# Side-chain replacements in a minibinder against a DUF2442 domain-containing protein

Target, a DUF2442 domain-containing protein from the Terrabacteria group: MRKMDSRFFPEVLQVVPGDNYTVYAYFNDGTVRRYDASELVMRSGILAQLRDRKVFVDRLTVMNGTVAWDIAGNRDETKCIDIDPFTVYASPVVKDPLEEAV

Starting minibinder, 90 residues: GINPNVVIEIKGKKISPEDLEEVVRLVKKYLKTGKLSKKEIERLVEILTKYFGPERKRRYEKYKDDPFAVESVLDVAKFLVALYEYLANQ

The site has three parts. The target's N-terminal stretch (M1 to F9) joins its F86 and Y89 in a largely nonpolar surface, met by the binder's first loop and helix 4. Target D82 and D84 form an acidic patch facing binder helix 3. Nearby, target L40, I46 and I83 offer another hydrophobic patch, bordered by R43.

All structures and binding effects here are computed, not measured. Each step modifies the working design, meaning the best so far, and is compared with it.

1. E71Y+F79K is strongly disfavored by the calculation. In helix 4, E71 had a salt bridge to target R43, and F79 lay against target M4, F8, F86 and Y89. The variant cannot be placed reliably, so its contacts are unknown. Losing an ion pair and putting a charge among aromatic rings could both hurt.

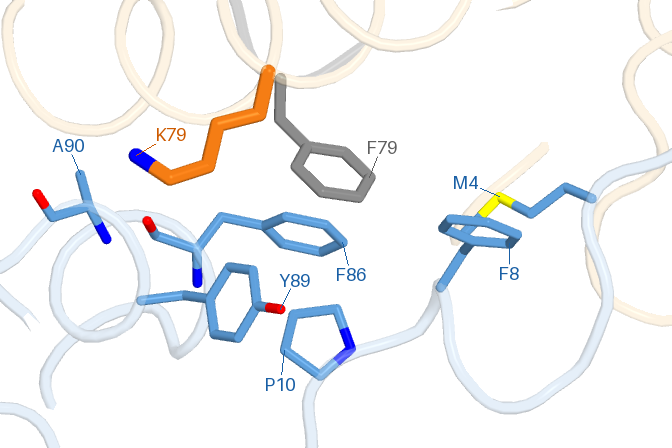
F79K laid onto the earlier design's pose, with the old side chain gray, the new one orange, and target residues including M4, F8, F86 and Y89 blue. Here and below, any dashes link polar atoms that lie close in one sampled model; the text follows the consensus of the predictions, so the two can differ.

2. R56M+K62D is predicted to impair binding. Binder R56 paired with target D84 and leaned on F86, whereas methionine only grazes D84. Binder K62 reached target I46, D82 and the C80 backbone, whereas aspartate finds no lasting partner. Helix 3 probably suffers from losing positive charge opposite the acidic patch.

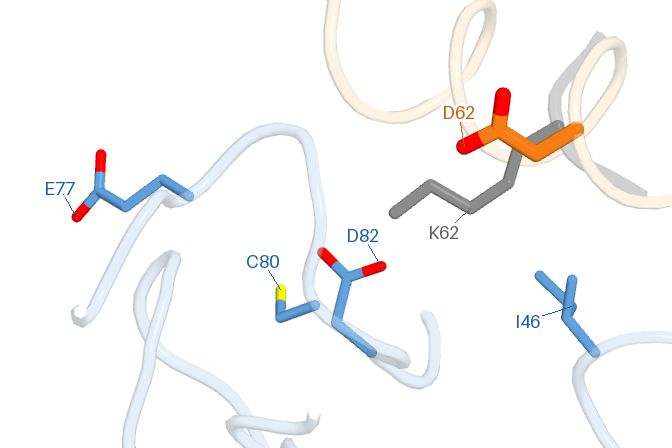
K62D beside target I46, E77, C80 and D82.

3. The calculation disfavors F68D. The ring, in helix 4, rested on target L40 and I83. Aspartate instead forms a salt bridge with target R43, while binder E71 loses its own. The design apparently gives up hydrophobic packing merely to exchange one ion pair for another.

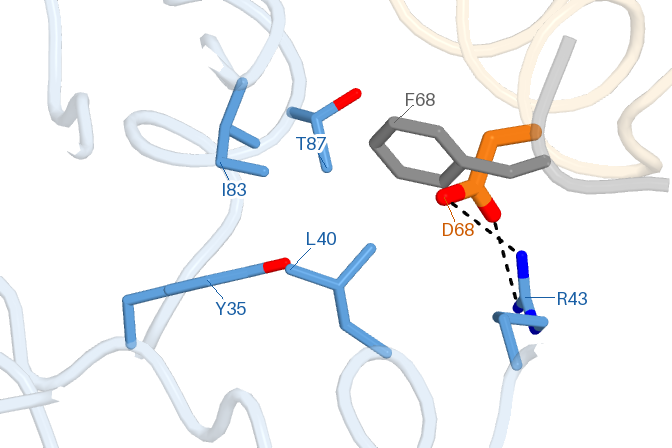
F68D with target L40, R43 and I83.

4. K62D+D75N is predicted to impair binding. Binder D62 only brushes target I46 and lacks the lysine's polar contacts. In helix 4, N75 keeps the hydrogen bond to target T87 but loses the packing against it. Sharing K62D with step 2 suggests that an acid near target D82 is unwelcome, though neither step isolates it.

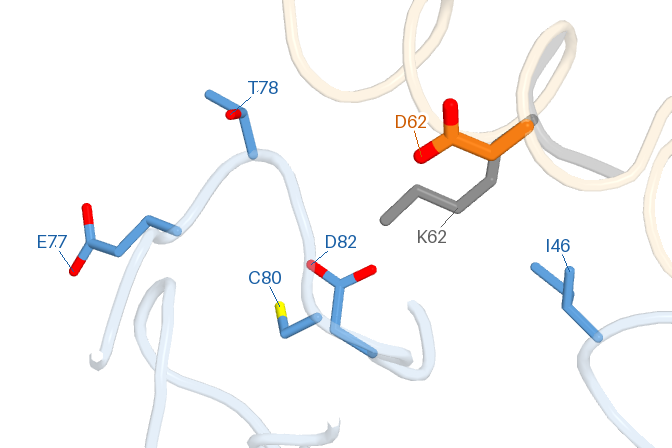
K62D near target I46, T78, C80 and D82.

5. V6D+F79L is predicted to impair binding severely. Binder loop position 6 holds no stable contact before or after. At position 79, leucine keeps target F86 but lets go of M4, F8 and Y89. A smaller aliphatic group may be unable to span this surface, although V6D could also contribute.

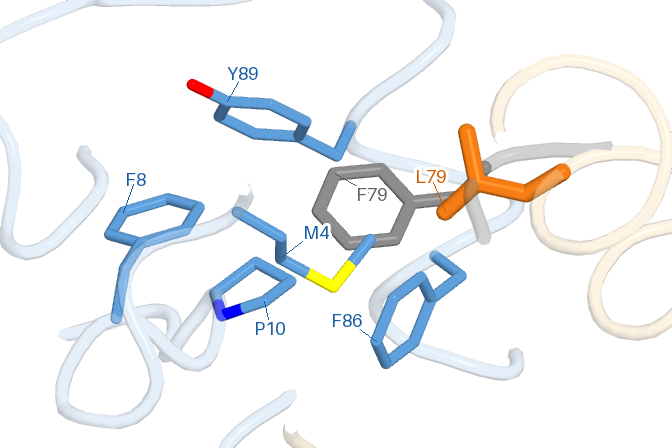
F79L among target M4, F8, F86 and Y89.

6. N5S leaves predicted binding about the same. The loop asparagine only skimmed target M1, and serine makes no persistent contact, so little seems to be at stake. Binder F79 and L83 both lose touch with target F8 at no evident cost. The starting sequence remains the working design.

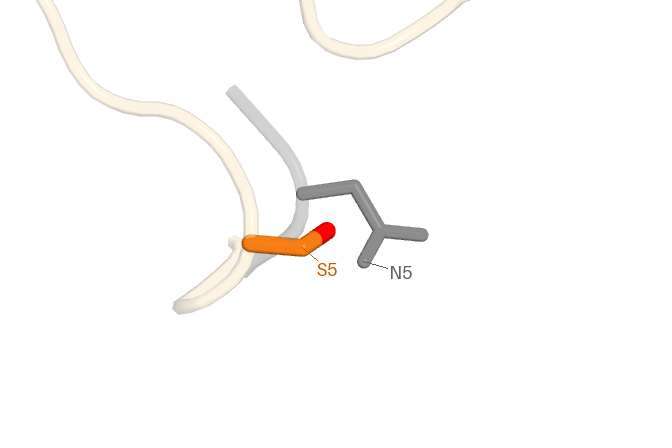
N5S, with no target residue close enough to draw.

7. E55Q+L83K is predicted to improve binding. Position 55, in helix 3, has no stable contact in either form. In helix 4, L83 sat against target M4 and F8; lysine instead hydrogen-bonds to the backbone of target K3, D5 and F8 and lies along S6 and F9. A long chain ending in a donor plausibly suits this loop's carbonyls, but the two effects are not separated. Both replacements are carried forward.

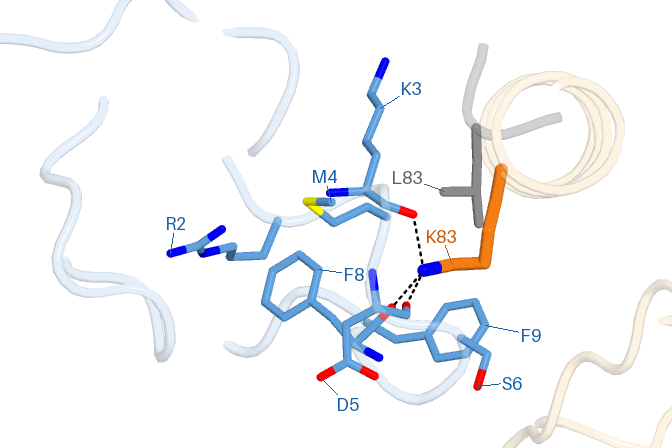
L83K with target K3, M4, D5, S6, F8 and F9.

8. Y86E is favored by the calculation. This helix 4 tyrosine touched target M4, while glutamate has no lasting partner. The binder shifts, and its E9, I10 and K11 gain contacts with target K3, M4 and F9 respectively, as its R56 and F79 lose some packing. Removing the bulky ring may let the first loop settle against the target. Y86E joins the working design.

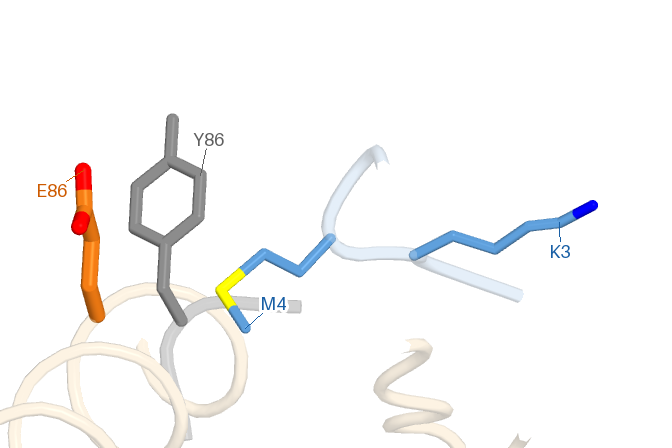
Y86E next to target K3 and M4.

9. V23I+D75N is heavily disfavored by the calculation. Position 23, in helix 1, does not engage the target either way, and N75 retains both the hydrogen bond and the packing with target T87. Some packing by binder I10 and R59 disappears, but the contacts do not explain so large a drop.

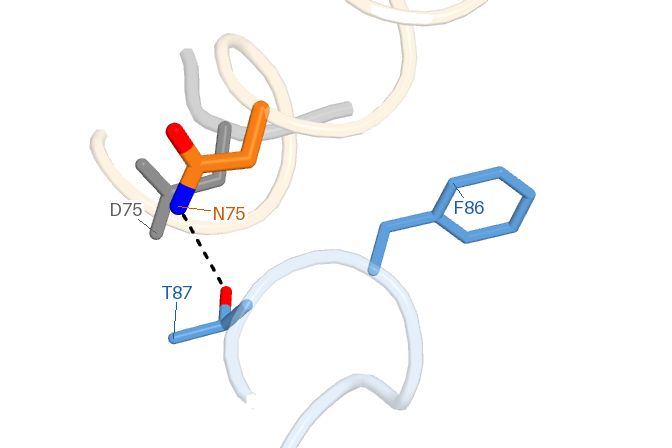
D75N beside target F86 and T87.

10. K11G+Y63T is predicted to impair binding greatly. Glycine removes the loop lysine's contact with target F9. In helix 3, Y63 covered target I46 and L47 and hydrogen-bonded to D82, while threonine scarcely reaches I46. Both replacements shorten an interacting side chain, and either may account for the loss.

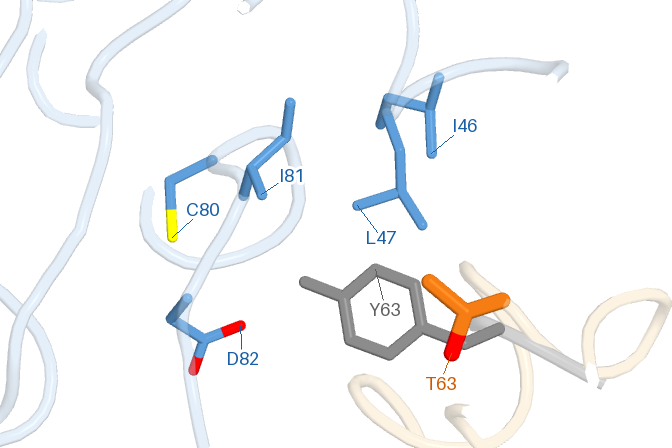
Y63T with target I46, L47 and D82.

11. The calculation favors R59I+D66E. In helix 3, isoleucine gives up arginine's salt bridges to target D82 and D84 but still rests on D84. In the following loop, D66 paired with target R43; the longer glutamate instead lies against target G45 and hydrogen-bonds to the I46 backbone. Binder Q55 now reaches target P85 and the N64 backbone, and binder R56 regains target F86. A closer fit seems to outweigh the lost ion pairs, and both replacements are kept.

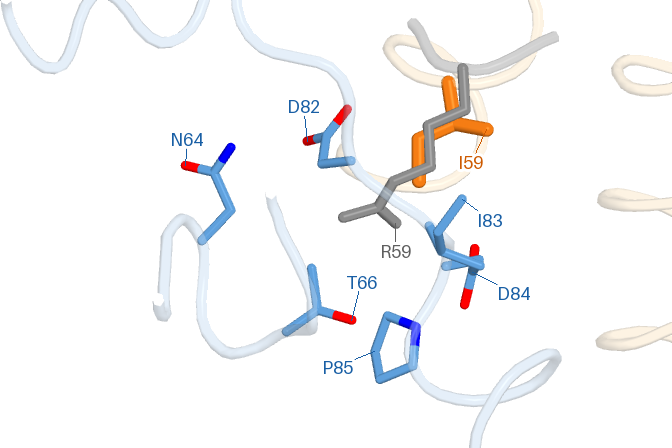
R59I near target N64, D82, D84 and P85.

12. F68Y+Q90N is predicted to impair binding sharply. Binder Y68 keeps target L40 and I83, trades L47 for T87, and hydrogen-bonds to the D84 backbone. At the binder's C-terminus, N90 still bonds to target R2, now through its own backbone. The hydroxyl may be costly to bury in a hydrophobic patch, though Q90N cannot be excluded.

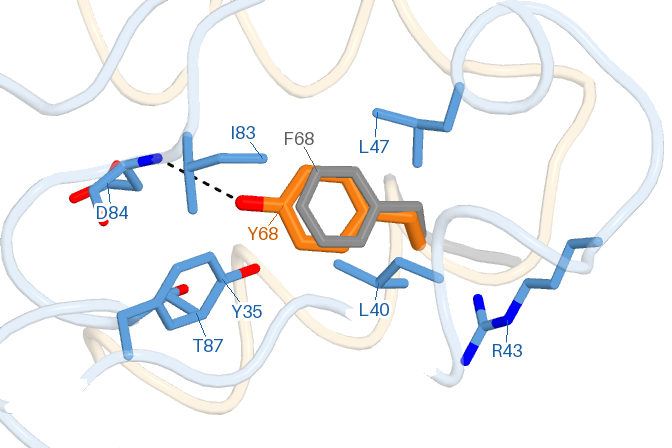
F68Y among target L40, L47, I83, D84 and T87.

13. I59R+K62R is strongly disfavored by the calculation. Binder R59 recovers its salt bridges to target D82 and D84. R62 keeps the bond to the target's C80 backbone and gains I46 and the K79 backbone, but loses lysine's links to D82 and E77. Binder Q55 also leaves target N64 and P85. Two bulky arginines may fit poorly here despite their complementary charge.

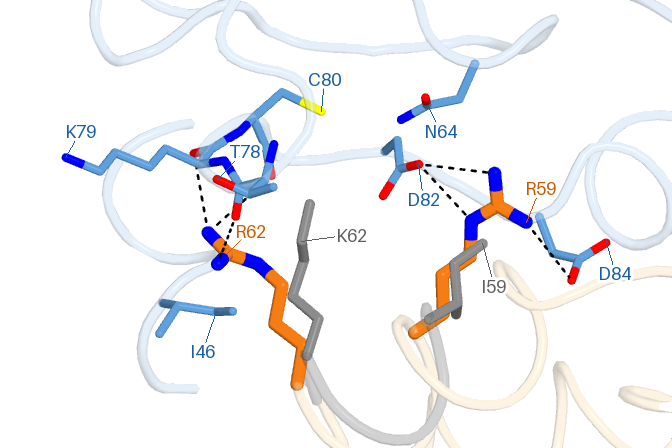
K62R and I59R with target I46, K79, C80, D82 and D84.

14. With F52L+E66D, predicted binding is essentially unchanged. In helix 2, leucine meets target F9 and F86 as phenylalanine did. Binder D66 returns from target G45 and I46 to the R43 salt bridge. Both positions appear tolerant, unless opposing effects cancel. The working design keeps F52 and E66.

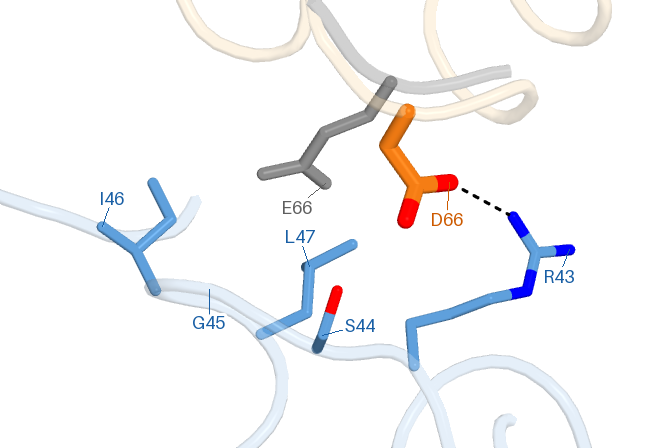
E66D beside target R43, G45 and I46.

15. K11V+K83I is predicted to impair binding substantially. Binder V11 exchanges packing on target F9 for a backbone-to-backbone hydrogen bond with S6. Binder K83 by now rests only on target M4, as does isoleucine. These contacts explain little, though removing two lysines also changes the binder's charge and surface polarity.

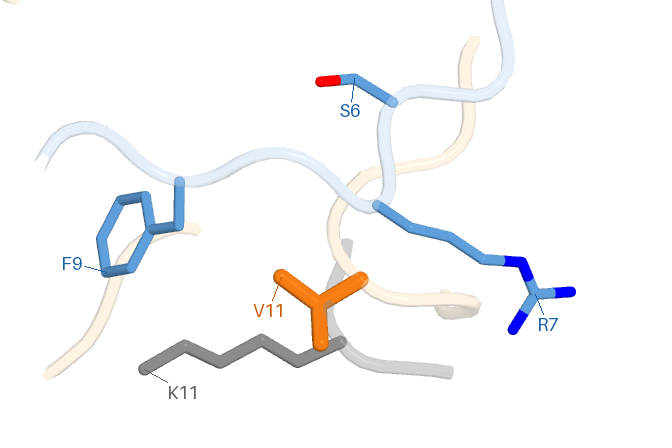
K11V with target S6, R7 and F9.

16. The calculation strongly disfavors E66Y. Glutamate lay against target G45 and bonded to the I46 backbone, and the variant yields no dependable pose for comparison. Since both acids work at this position, a large neutral ring may simply not fit against the target loop.

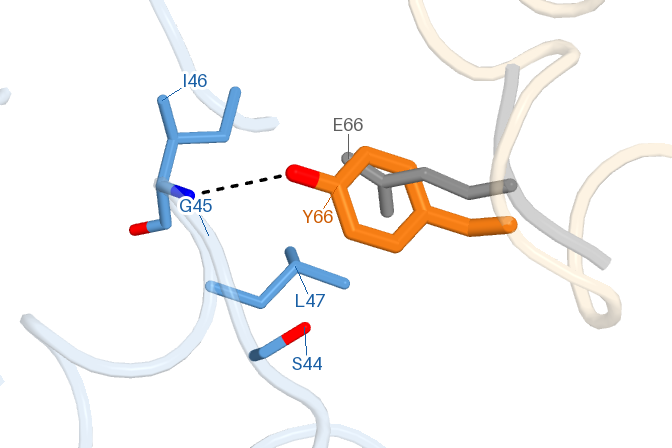
E66Y near target S44, G45, I46 and L47.

The best design overall carries E55Q+R59I+D66E+L83K+Y86E. It is predicted to bind far better than the starting sequence, and its interface is modelled with confidence.

Final sequence: GINPNVVIEIKGKKISPEDLEEVVRLVKKYLKTGKLSKKEIERLVEILTKYFGPQRKRIYEKYKDEPFAVESVLDVAKFLVAKYEELANQ

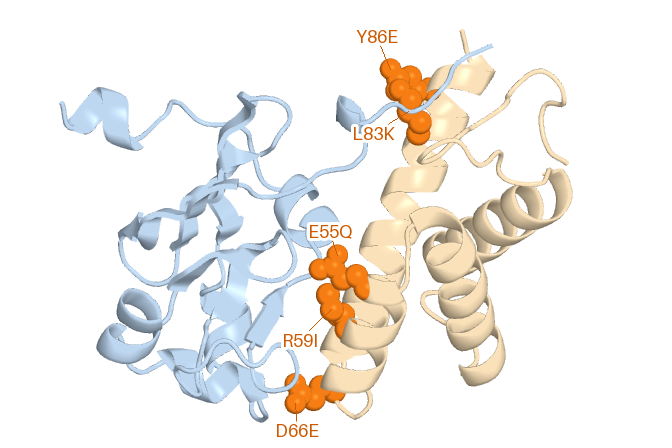
The final complex, with the target pale blue, the binder pale orange, and side chains that differ from the start as orange spheres.

The predictions favor a binder with aromatic side chains on the target's hydrophobic patches: F68 against target L40, L47 and I83, F79 against target F86 and Y89, and Y63 between target I46 and the D82 backbone. The evidence is most direct for F68, the only one of these replaced alone. Binder position 52 appears to accept either phenylalanine or leucine.

Around the acidic patch, the predictions favor keeping binder R56 and K62, alongside uncharged Q55 and I59, so placement seems to matter more than total positive charge. An acid suits binder position 66, and every favored design keeps D75 against target T87. Near the target's N-terminus, the favored binder combines lysines at 11 and 83 with glutamate in place of tyrosine at 86.

The predictions argue against aspartate at binder position 68 and tyrosine at 66. On the weaker evidence of paired replacements, they also discourage tyrosine at 68, lysine or leucine at 79, threonine at 63, aspartate or arginine at 62, and asparagine at 75. A new salt bridge or hydrogen bond is a poor guide by itself, since several disfavored variants gain one.